The target is the head-tail adaptor protein from Bacillaceae, and the binder is a 63-residue minibinder.

Target sequence: MNEYPHTIIFQQKTKIPDGSGGFTEDWATFKVVEALVQPLSGSKYFLAQQIQSKINYKIFMDFDSEINFKFRINYNGKILKIDAPIDQGGLEEVLCLLCVSEVSQ

Starting binder: SKAEEIARVKRRLRRRFIRALRELEEKARRGEISEEENVELFDEAEASYSRELKKALKEILSS

Modelled complex:
Amino acid sequence: MNEYPHTIIFQQKTKIPDGSGGFTEDWATFKVVEALVQPLSGSKYFLAQQIQSKINYKIFMDFDSEINFKFRINYNGKILKIDAPIDQGGLEEVLCLLCVSEVSQ
Amino acid sequence: SKAEEIARVKRRLRRRFIRALRELEEKARRGEISEEENVELFDEAEASYSRELKKALKEILSS
């Protein structure tokens, strides 16, 4: 059993032909990654940082330089927007993602 | 070599850190600690990992 208990899917925006000569935008799978997903209660963590969006998830995974804020995350059907990718400890070993749960409509 | 030593320490500290976080997540899920306490303990584990990683790297590079 690996150390990470959860699986997340990074998705990137792409253009999909619609069959009539145009395109729609969709989110295509970029990478499937094992990670640890931490839901956050309250907003205590972010008061000192003056962050307007409420970060309500932190995700820990092996460092991956391809991952940045342009991707979204699908975690068991829950869509998360990446607010900040953080190199935990600064030595490219662990990536910590500060995320906001996107509200459906 | 120092590079190999650094790689081994980085792997060891990462595994220990993630294992500690997983244990905290499990305890919170079982109700053994509150969600608020879990957030605080995660923050402490993160700070400890960063501190230990920098200390170990400094020791290797100065030896």
């Amino acid at each position: 059993m690996n150390e990470y208990p959860h699986t997340i899917i990074f998705q990137q925006k792409t253009k999909i032909p619609d069959g009539s000569g145009g395109f729609t935008e969709d989110w295509a799978t970029f990478k499937v990654v094992e990670a640890l997903v931490q839901p956050l209660s309250g907003s205590k963590y972010f008061l000192a940082q003056q962050i307007q969006s409420k970060i309500n998830y932190k995700i820990f995974m092996d460092f991956d330089s391809e991952i940045n804020f342009k991707f979204r995350i699908n975690y068991n059907g829950k869509i998360l927007k990446i607010d900040a990718p953080i190199d935990q400890g600064g030595l490219e070993e662990v990536l910590c993602l500060l995320c906001v749960s996107e509200v459906s409509q | 070599s120092k590079a190999e030593e650094i790689a081994r320490v980085k792997r060891r500290l990462r595994r220990r850190f993630i294992r500690a976080l997983r244990e905290l997540e499990e305890k919170a899920r079982r109700g053994e600690i509150s969600e608020e306490e879990n957030v605080e303990l995660f923050d402490e584990a993160e700070a400890s990992y960063s501190r230990e990683l920098k200390k170990a790297l400094k020791e290797i590079l100065s030896s």

Every structure, contact and change in binding described here is a computer prediction, and none has been observed in an experiment.

The first mutant carries two swaps on the binder's first helix, R15Q and L21Y, and is a far poorer predicted binder than the template, the name used throughout for the best design so far. In the template, L21 packs against F60, an aromatic residue on a target strand, while R15 only grazes E3 in a target loop. With both swaps in place, the model no longer finds a pose it trusts, so there are no new contacts to read. Tyrosine is bulkier than leucine and brings a polar hydroxyl to a greasy contact, which may be part of the problem, but the two swaps were made together and the loss cannot be pinned on either. The template stays as it was.

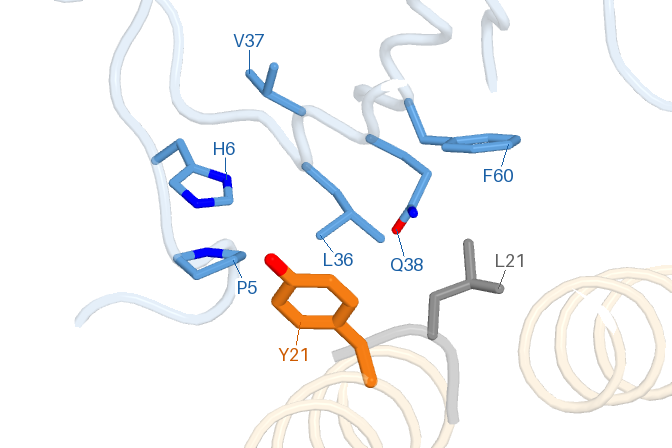
Close-up of the L21Y swap, with the old side chain in gray, the new one in orange and target residues P5, H6, L36, V37, Q38 and F60 in blue. These views use one predicted model apiece and draw its polar contacts as dashes; the text counts only contacts that most of the models share.

The next mutant has a single swap on the second helix, S50N, and is a better predicted binder than the template. S50 sits beside the target loop at Q88 and G89 but makes only glancing contact with it. N50 hydrogen-bonds to Q88 and to the backbone of G89, and also packs against G89. The likely reason is size and polarity: asparagine's longer amide side chain can reach polar groups that serine's short hydroxyl does not. S50N is carried forward into the template.

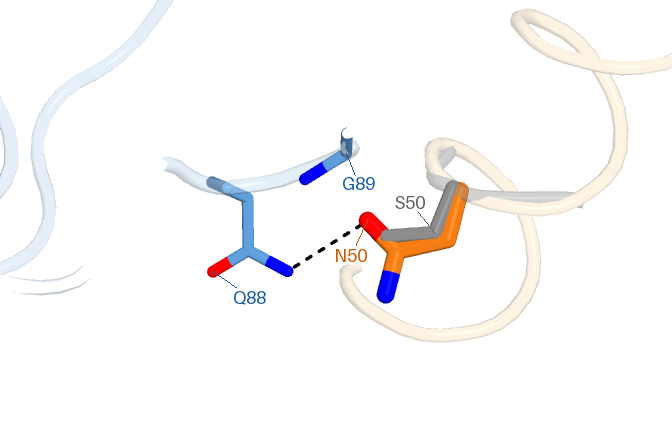
Close-up of the S50N swap beside target residues Q88 and G89.

F17Y, in the middle of the first helix, is predicted to be very harmful. The template's F17 packs on F60, Q88 and V94 of the target. Y17 keeps its packing on Q88 and V94 and gains a hydrogen bond to Q88, but its contact with F60 is gone. Around it, E46 picks up a hydrogen bond to Q88 while N50 loses its own. One added hydroxyl is the whole chemical change, so the probable cause is that a polar group fits poorly in a largely greasy spot, and a new hydrogen bond does not make up for it. F17 stays.

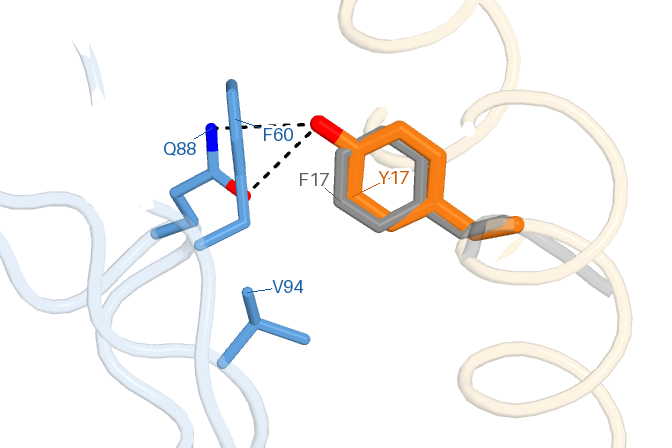
Close-up of the F17Y swap, with target residues F60, Q88 and V94.

The mutant that pairs E25N on the first helix with L53Y on the second shows a large predicted loss. E25 packs on the target's H6, whereas N25 only skims L36 and Q38. L53 packs on G89 and L91, whereas Y53 keeps L91 alone. There is damage further off as well: the binder's K10 loses its packing on L91 and its salt bridge with E93, and R22 loses a hydrogen bond to the backbone of N2. The disturbed K10 contacts may account for much of the loss, though which swap disturbs them cannot be told from this pair. Neither is kept.

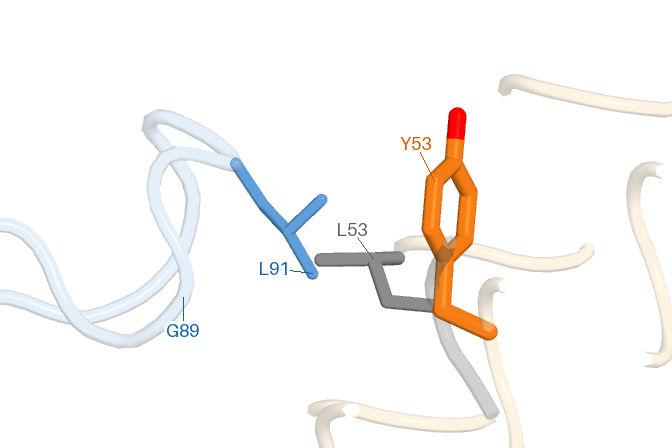
Close-up of the L53Y swap, with target residues G89 and L91.

Y49D, on the second helix, makes a far poorer predicted binder. Y49 lays an aromatic ring against Q88 and V94 of the target. With aspartate there, the model loses confidence in how the two proteins fit together. The swap trades a large, mostly greasy side chain for a small charged one, and a negative charge has little to offer a valine, which plausibly explains the result. The template keeps Y49.

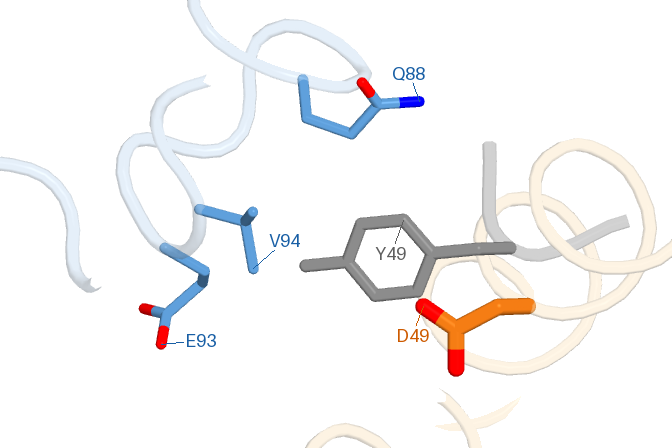
Close-up of the Y49D swap, with target residues Q88, E93 and V94.

Two swaps on the second helix, E35Q and E46W, together give a poorer predicted binder. E35 merely brushes S41, while Q35 hydrogen-bonds to the backbone of P39. E46 forms a salt bridge with K58 and packs on F60 and Q88; W46 spreads over F60, Q88, V94 and C96 but gives up the salt bridge. Elsewhere, K10 loses both its hydrogen bond to the backbone of L91 and its packing there. The mutant thus gains greasy contact and still loses ground, which suggests that the charge pairing with K58 is worth more than the added surface, with the caveat that E35Q came along too. Both swaps are dropped.

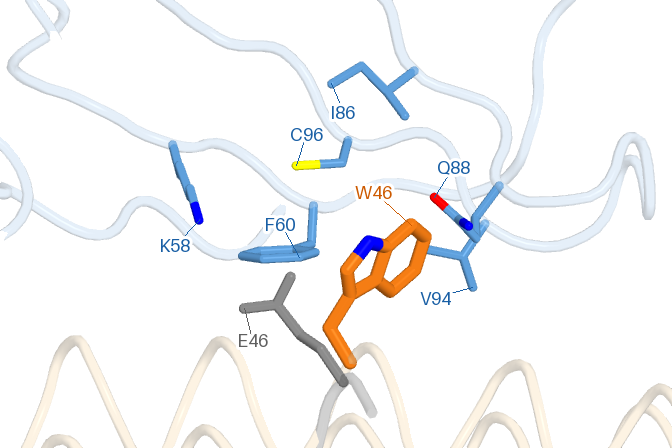
Close-up of the E46W swap, with target residues K58, F60, I86, Q88, V94 and C96.

R11E and L21Q, both on the first helix, are together predicted to be very harmful. R11 lies at the edge of the interface, just touching the target's E93, and L21 is the leucine that packs on F60. The mutant yields no pose the model stands behind. Two plain mismatches are on offer: a negative charge placed near the acidic E93, and a polar amide facing an aromatic ring. Either could contribute, and this mutant does not separate them. The template is unchanged.

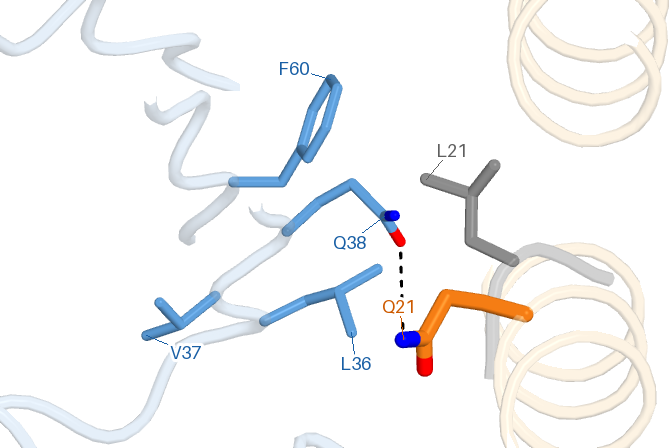
Close-up of the L21Q swap, with target residues L36, V37, Q38 and F60.

E36N and V39I, neighbors on the second helix, leave predicted binding about where it was. E36 has no lasting contact with the target, and N36 gains a hydrogen bond to S43. V39 packs on L40 in a target loop, and I39 does the same. Valine and isoleucine are both greasy and close in size, so little change is unsurprising there; the new hydrogen bond at 36 seems to add nothing noticeable. With no clear gain, neither swap is carried forward.

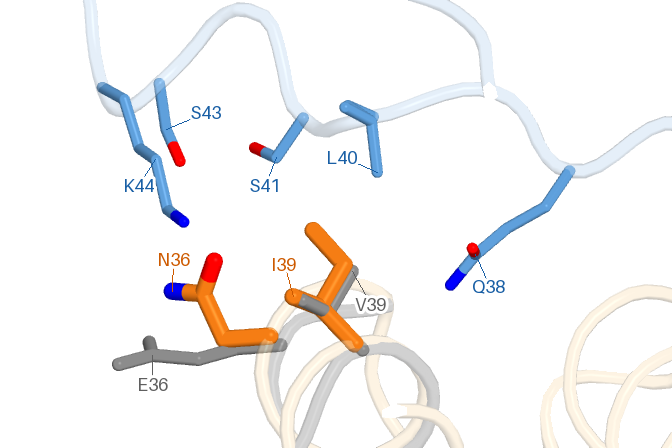
Close-up of the V39I and E36N swaps, with target residues Q38, L40, S41, S43 and K44.

K10H, on the first helix, is a far poorer predicted binder. K10 does several jobs at once: it hydrogen-bonds to the backbone of L91, packs on L91 and E93, and forms a salt bridge with E93. In the histidine mutant the model has no dependable placement for the complex. Histidine is shorter than lysine and mostly uncharged at neutral pH, so it is probably a weak partner for an acidic residue. K10 remains.

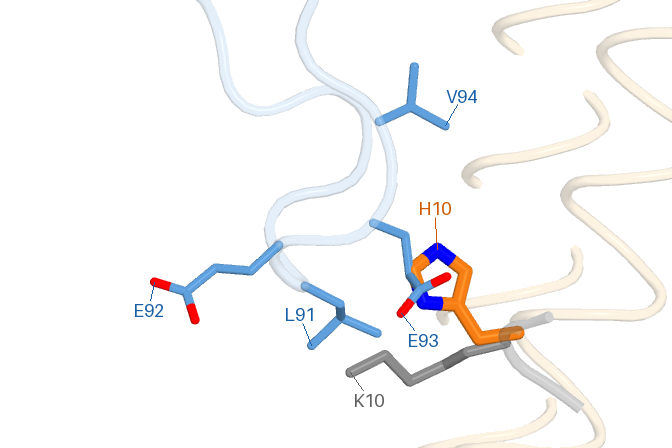
Close-up of the K10H swap, with the variant laid onto the earlier design's pose, near target residues L91, E92, E93 and V94.

I18V, also on the first helix, is predicted to be harmless, with no real change either way. I18 packs on E3 and Y4 in a target loop, and V18 holds on to Y4 only. R15's salt bridge with E3 and V39's packing on L40 also disappear from the model. Valine is just slightly smaller than isoleucine and equally greasy, which may be why the mutant holds up. The template keeps I18.

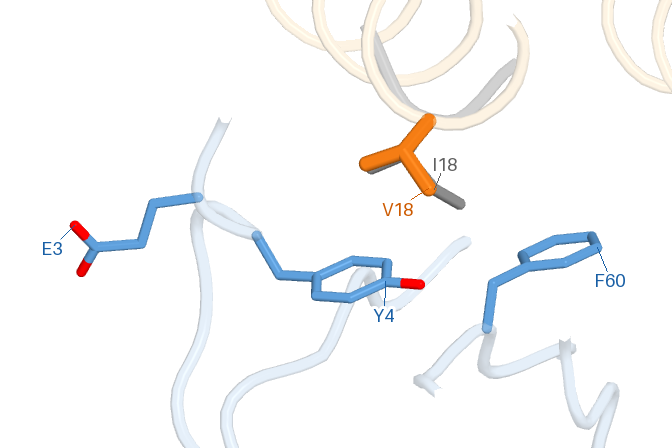
Close-up of the I18V swap, with target residues E3, Y4 and F60.

L53M and L57I, near the end of the second helix, add up to a predicted loss. L53 packs on G89 and L91, while M53 keeps only L91. L57 packs on L91, while I57 hardly reaches it. The binder also loses K10's salt bridge with E93, F17's packing on Q88 and N50's hydrogen bond to Q88, against one gain, a hydrogen bond from E46 to Q88. All of these side chains are greasy, so the cause is more likely shape than polarity, and it could lie at either position. Neither swap is kept.

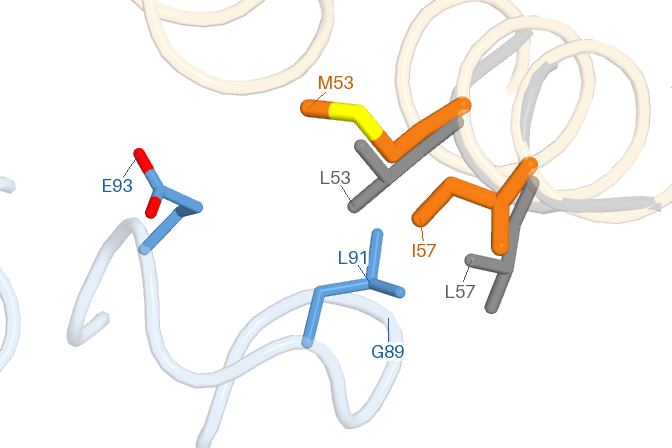
Close-up of the L53M and L57I swaps, with target residues G89, L91 and E93.

E35K, on the second helix, makes no appreciable difference to predicted binding. E35 grazes S41 of the target, and K35 does no more. Even a full reversal of charge passes almost unnoticed, presumably because the side chain has so little to do with the target. The template retains E35.

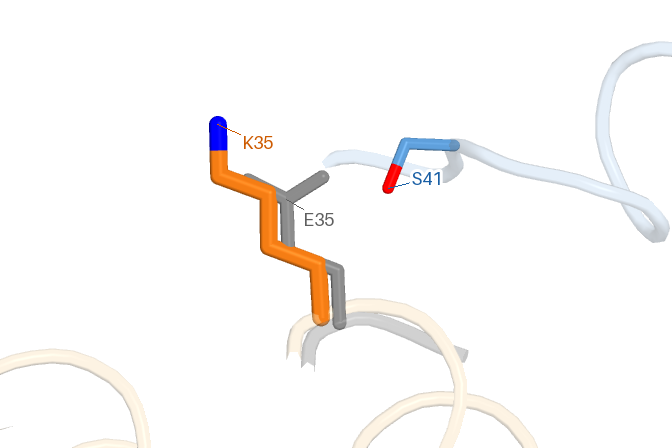
Close-up of the E35K swap, with target residue S41.

K10R, back on the first helix, is a poorer predicted binder, though the loss is smaller than with histidine. R10 reproduces every contact K10 makes: the hydrogen bond to the backbone of L91, the packing on L91 and E93, and the salt bridge with E93. The differences lie nearby, where R14 loses its salt bridge with E93, R22 its hydrogen bond to the backbone of E3, and Y49 its packing on V94. Arginine is bulkier than lysine and may crowd these neighbors. K10 stays.

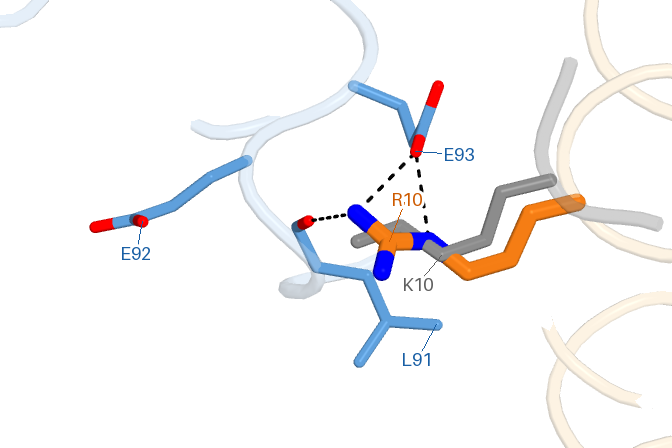
Close-up of the K10R swap, with target residues L91, E92 and E93.

E46M, a lone swap on the second helix, brings a large predicted loss. E46 forms a salt bridge with K58 and packs on F60 and Q88. Methionine could in principle keep some of that packing, but it has no charge to offer K58, and the model cannot settle on a reliable complex. Losing the negative charge is the simplest explanation. E46 is retained.

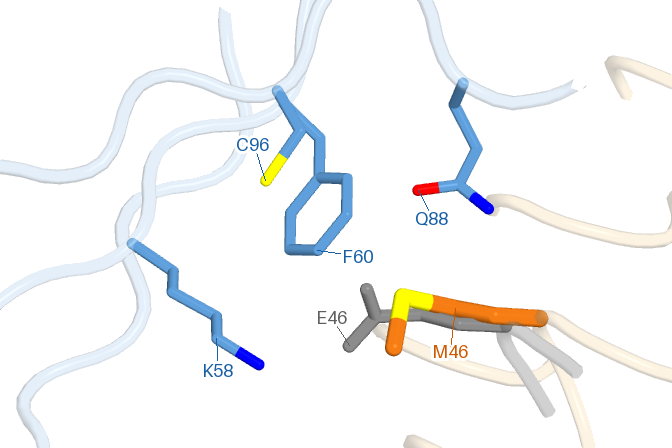
Close-up of the E46M swap, with target residues K58, F60, Q88 and C96.

E25Q on the first helix and V39D on the second are together predicted to be helpful. E25 packs on H6; Q25 instead packs on L36 and hydrogen-bonds to Q38 and to the backbone of V37. V39 packs on L40; D39 keeps that contact and adds hydrogen bonds to S41, both to its side chain and to its backbone. R14 gains a salt bridge with E3 and D43 one with K44, while R15 loses its salt bridge with E3 and F17 its packing on Q88 and V94. The new polar side chains appear to suit the hydrogen-bonding groups around them, though the gain cannot be divided between the two swaps. Both are carried forward into the template.

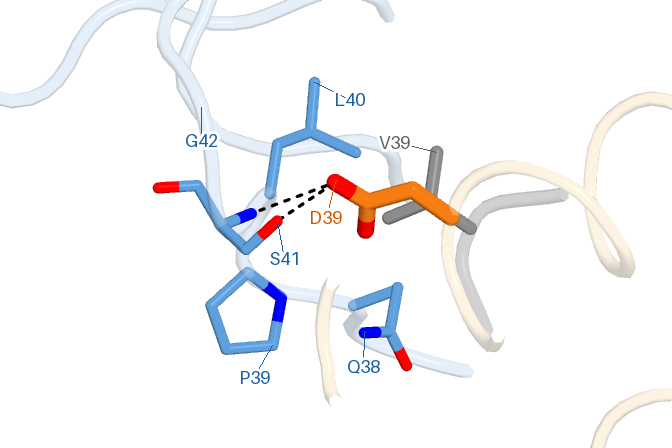
Close-up of the V39D swap, with target residues Q38, P39, L40, S41 and G42.

L53G, on the second helix of this updated template, leaves predicted binding essentially level. L53 packs on G89 and L91, and G53, with no side chain to speak of, barely meets L91. Y49 shifts from V94 to L91, and F17 regains V94. These small rearrangements may offset the missing leucine. With no gain to carry forward, L53 stays.

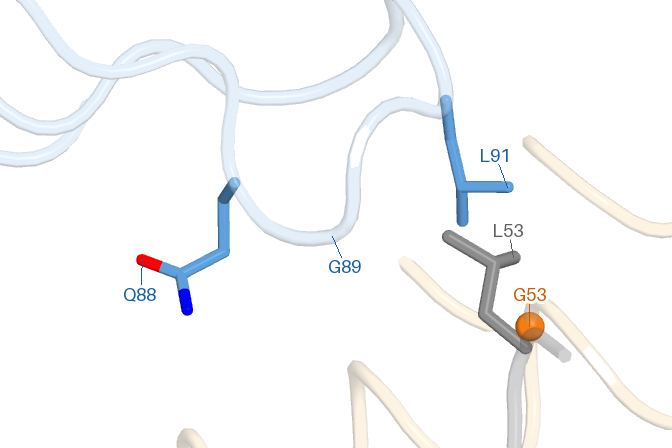
Close-up of the L53G swap, with target residues Q88, G89 and L91.

The best design overall is therefore the starting binder with S50N, E25Q and V39D, and its predicted gain over the start is large.

Final binder: SKAEEIARVKRRLRRRFIRALRELQEKARRGEISEEENDELFDEAEASYNRELKKALKEILSS

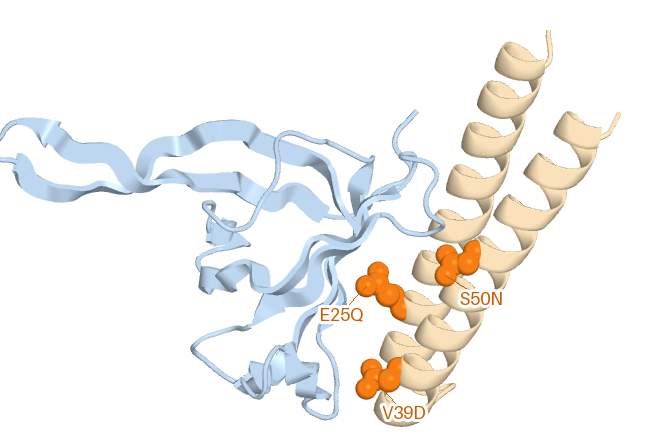
The whole final complex, with the target in pale blue, the binder in pale orange and the side chains that differ from the start as orange spheres.

Taken together, the predictions favor a binder that sets a greasy, aromatic center on the target's F60, Q88 and V94 and surrounds it with well-matched charges and hydrogen bonds. At the center, position 17 calls for phenylalanine, since even tyrosine is costly, and position 49 for a large aromatic such as tyrosine rather than an acid. Leucine at 21 looks important, as both mutants that replace it fare far worse, but each also carries a second swap.

Charge matters most at two places. Position 10 favors lysine, facing E93 and the backbone of L91; arginine is poorer and histidine much poorer. Position 46 favors glutamate, facing K58; methionine alone is very harmful, and tryptophan, tested alongside E35Q, also loses. R14 and D43 form salt bridges in the final model too, but neither was varied, so their value is only suggested by their contacts.

Along the target's loops and strand edges, the predictions favor polar side chains of the right length. Asparagine at 50, facing Q88 and G89, is the clearest case because it was tested alone. Glutamine at 25 and aspartate at 39 are supported only as a pair.

Other positions are more forgiving. Position 18 accepts valine or isoleucine, and position 35 accepts either charge. Position 53 accepts even glycine in the final setting, so the losses seen with tyrosine and methionine there may owe something to their partner swaps or to the earlier template. What the predictions advise against is placing polar or charged groups in the greasy center, giving up the charges that face E93 and K58, and assuming that a new hydrogen bond or a wider greasy contact will repay what it displaces.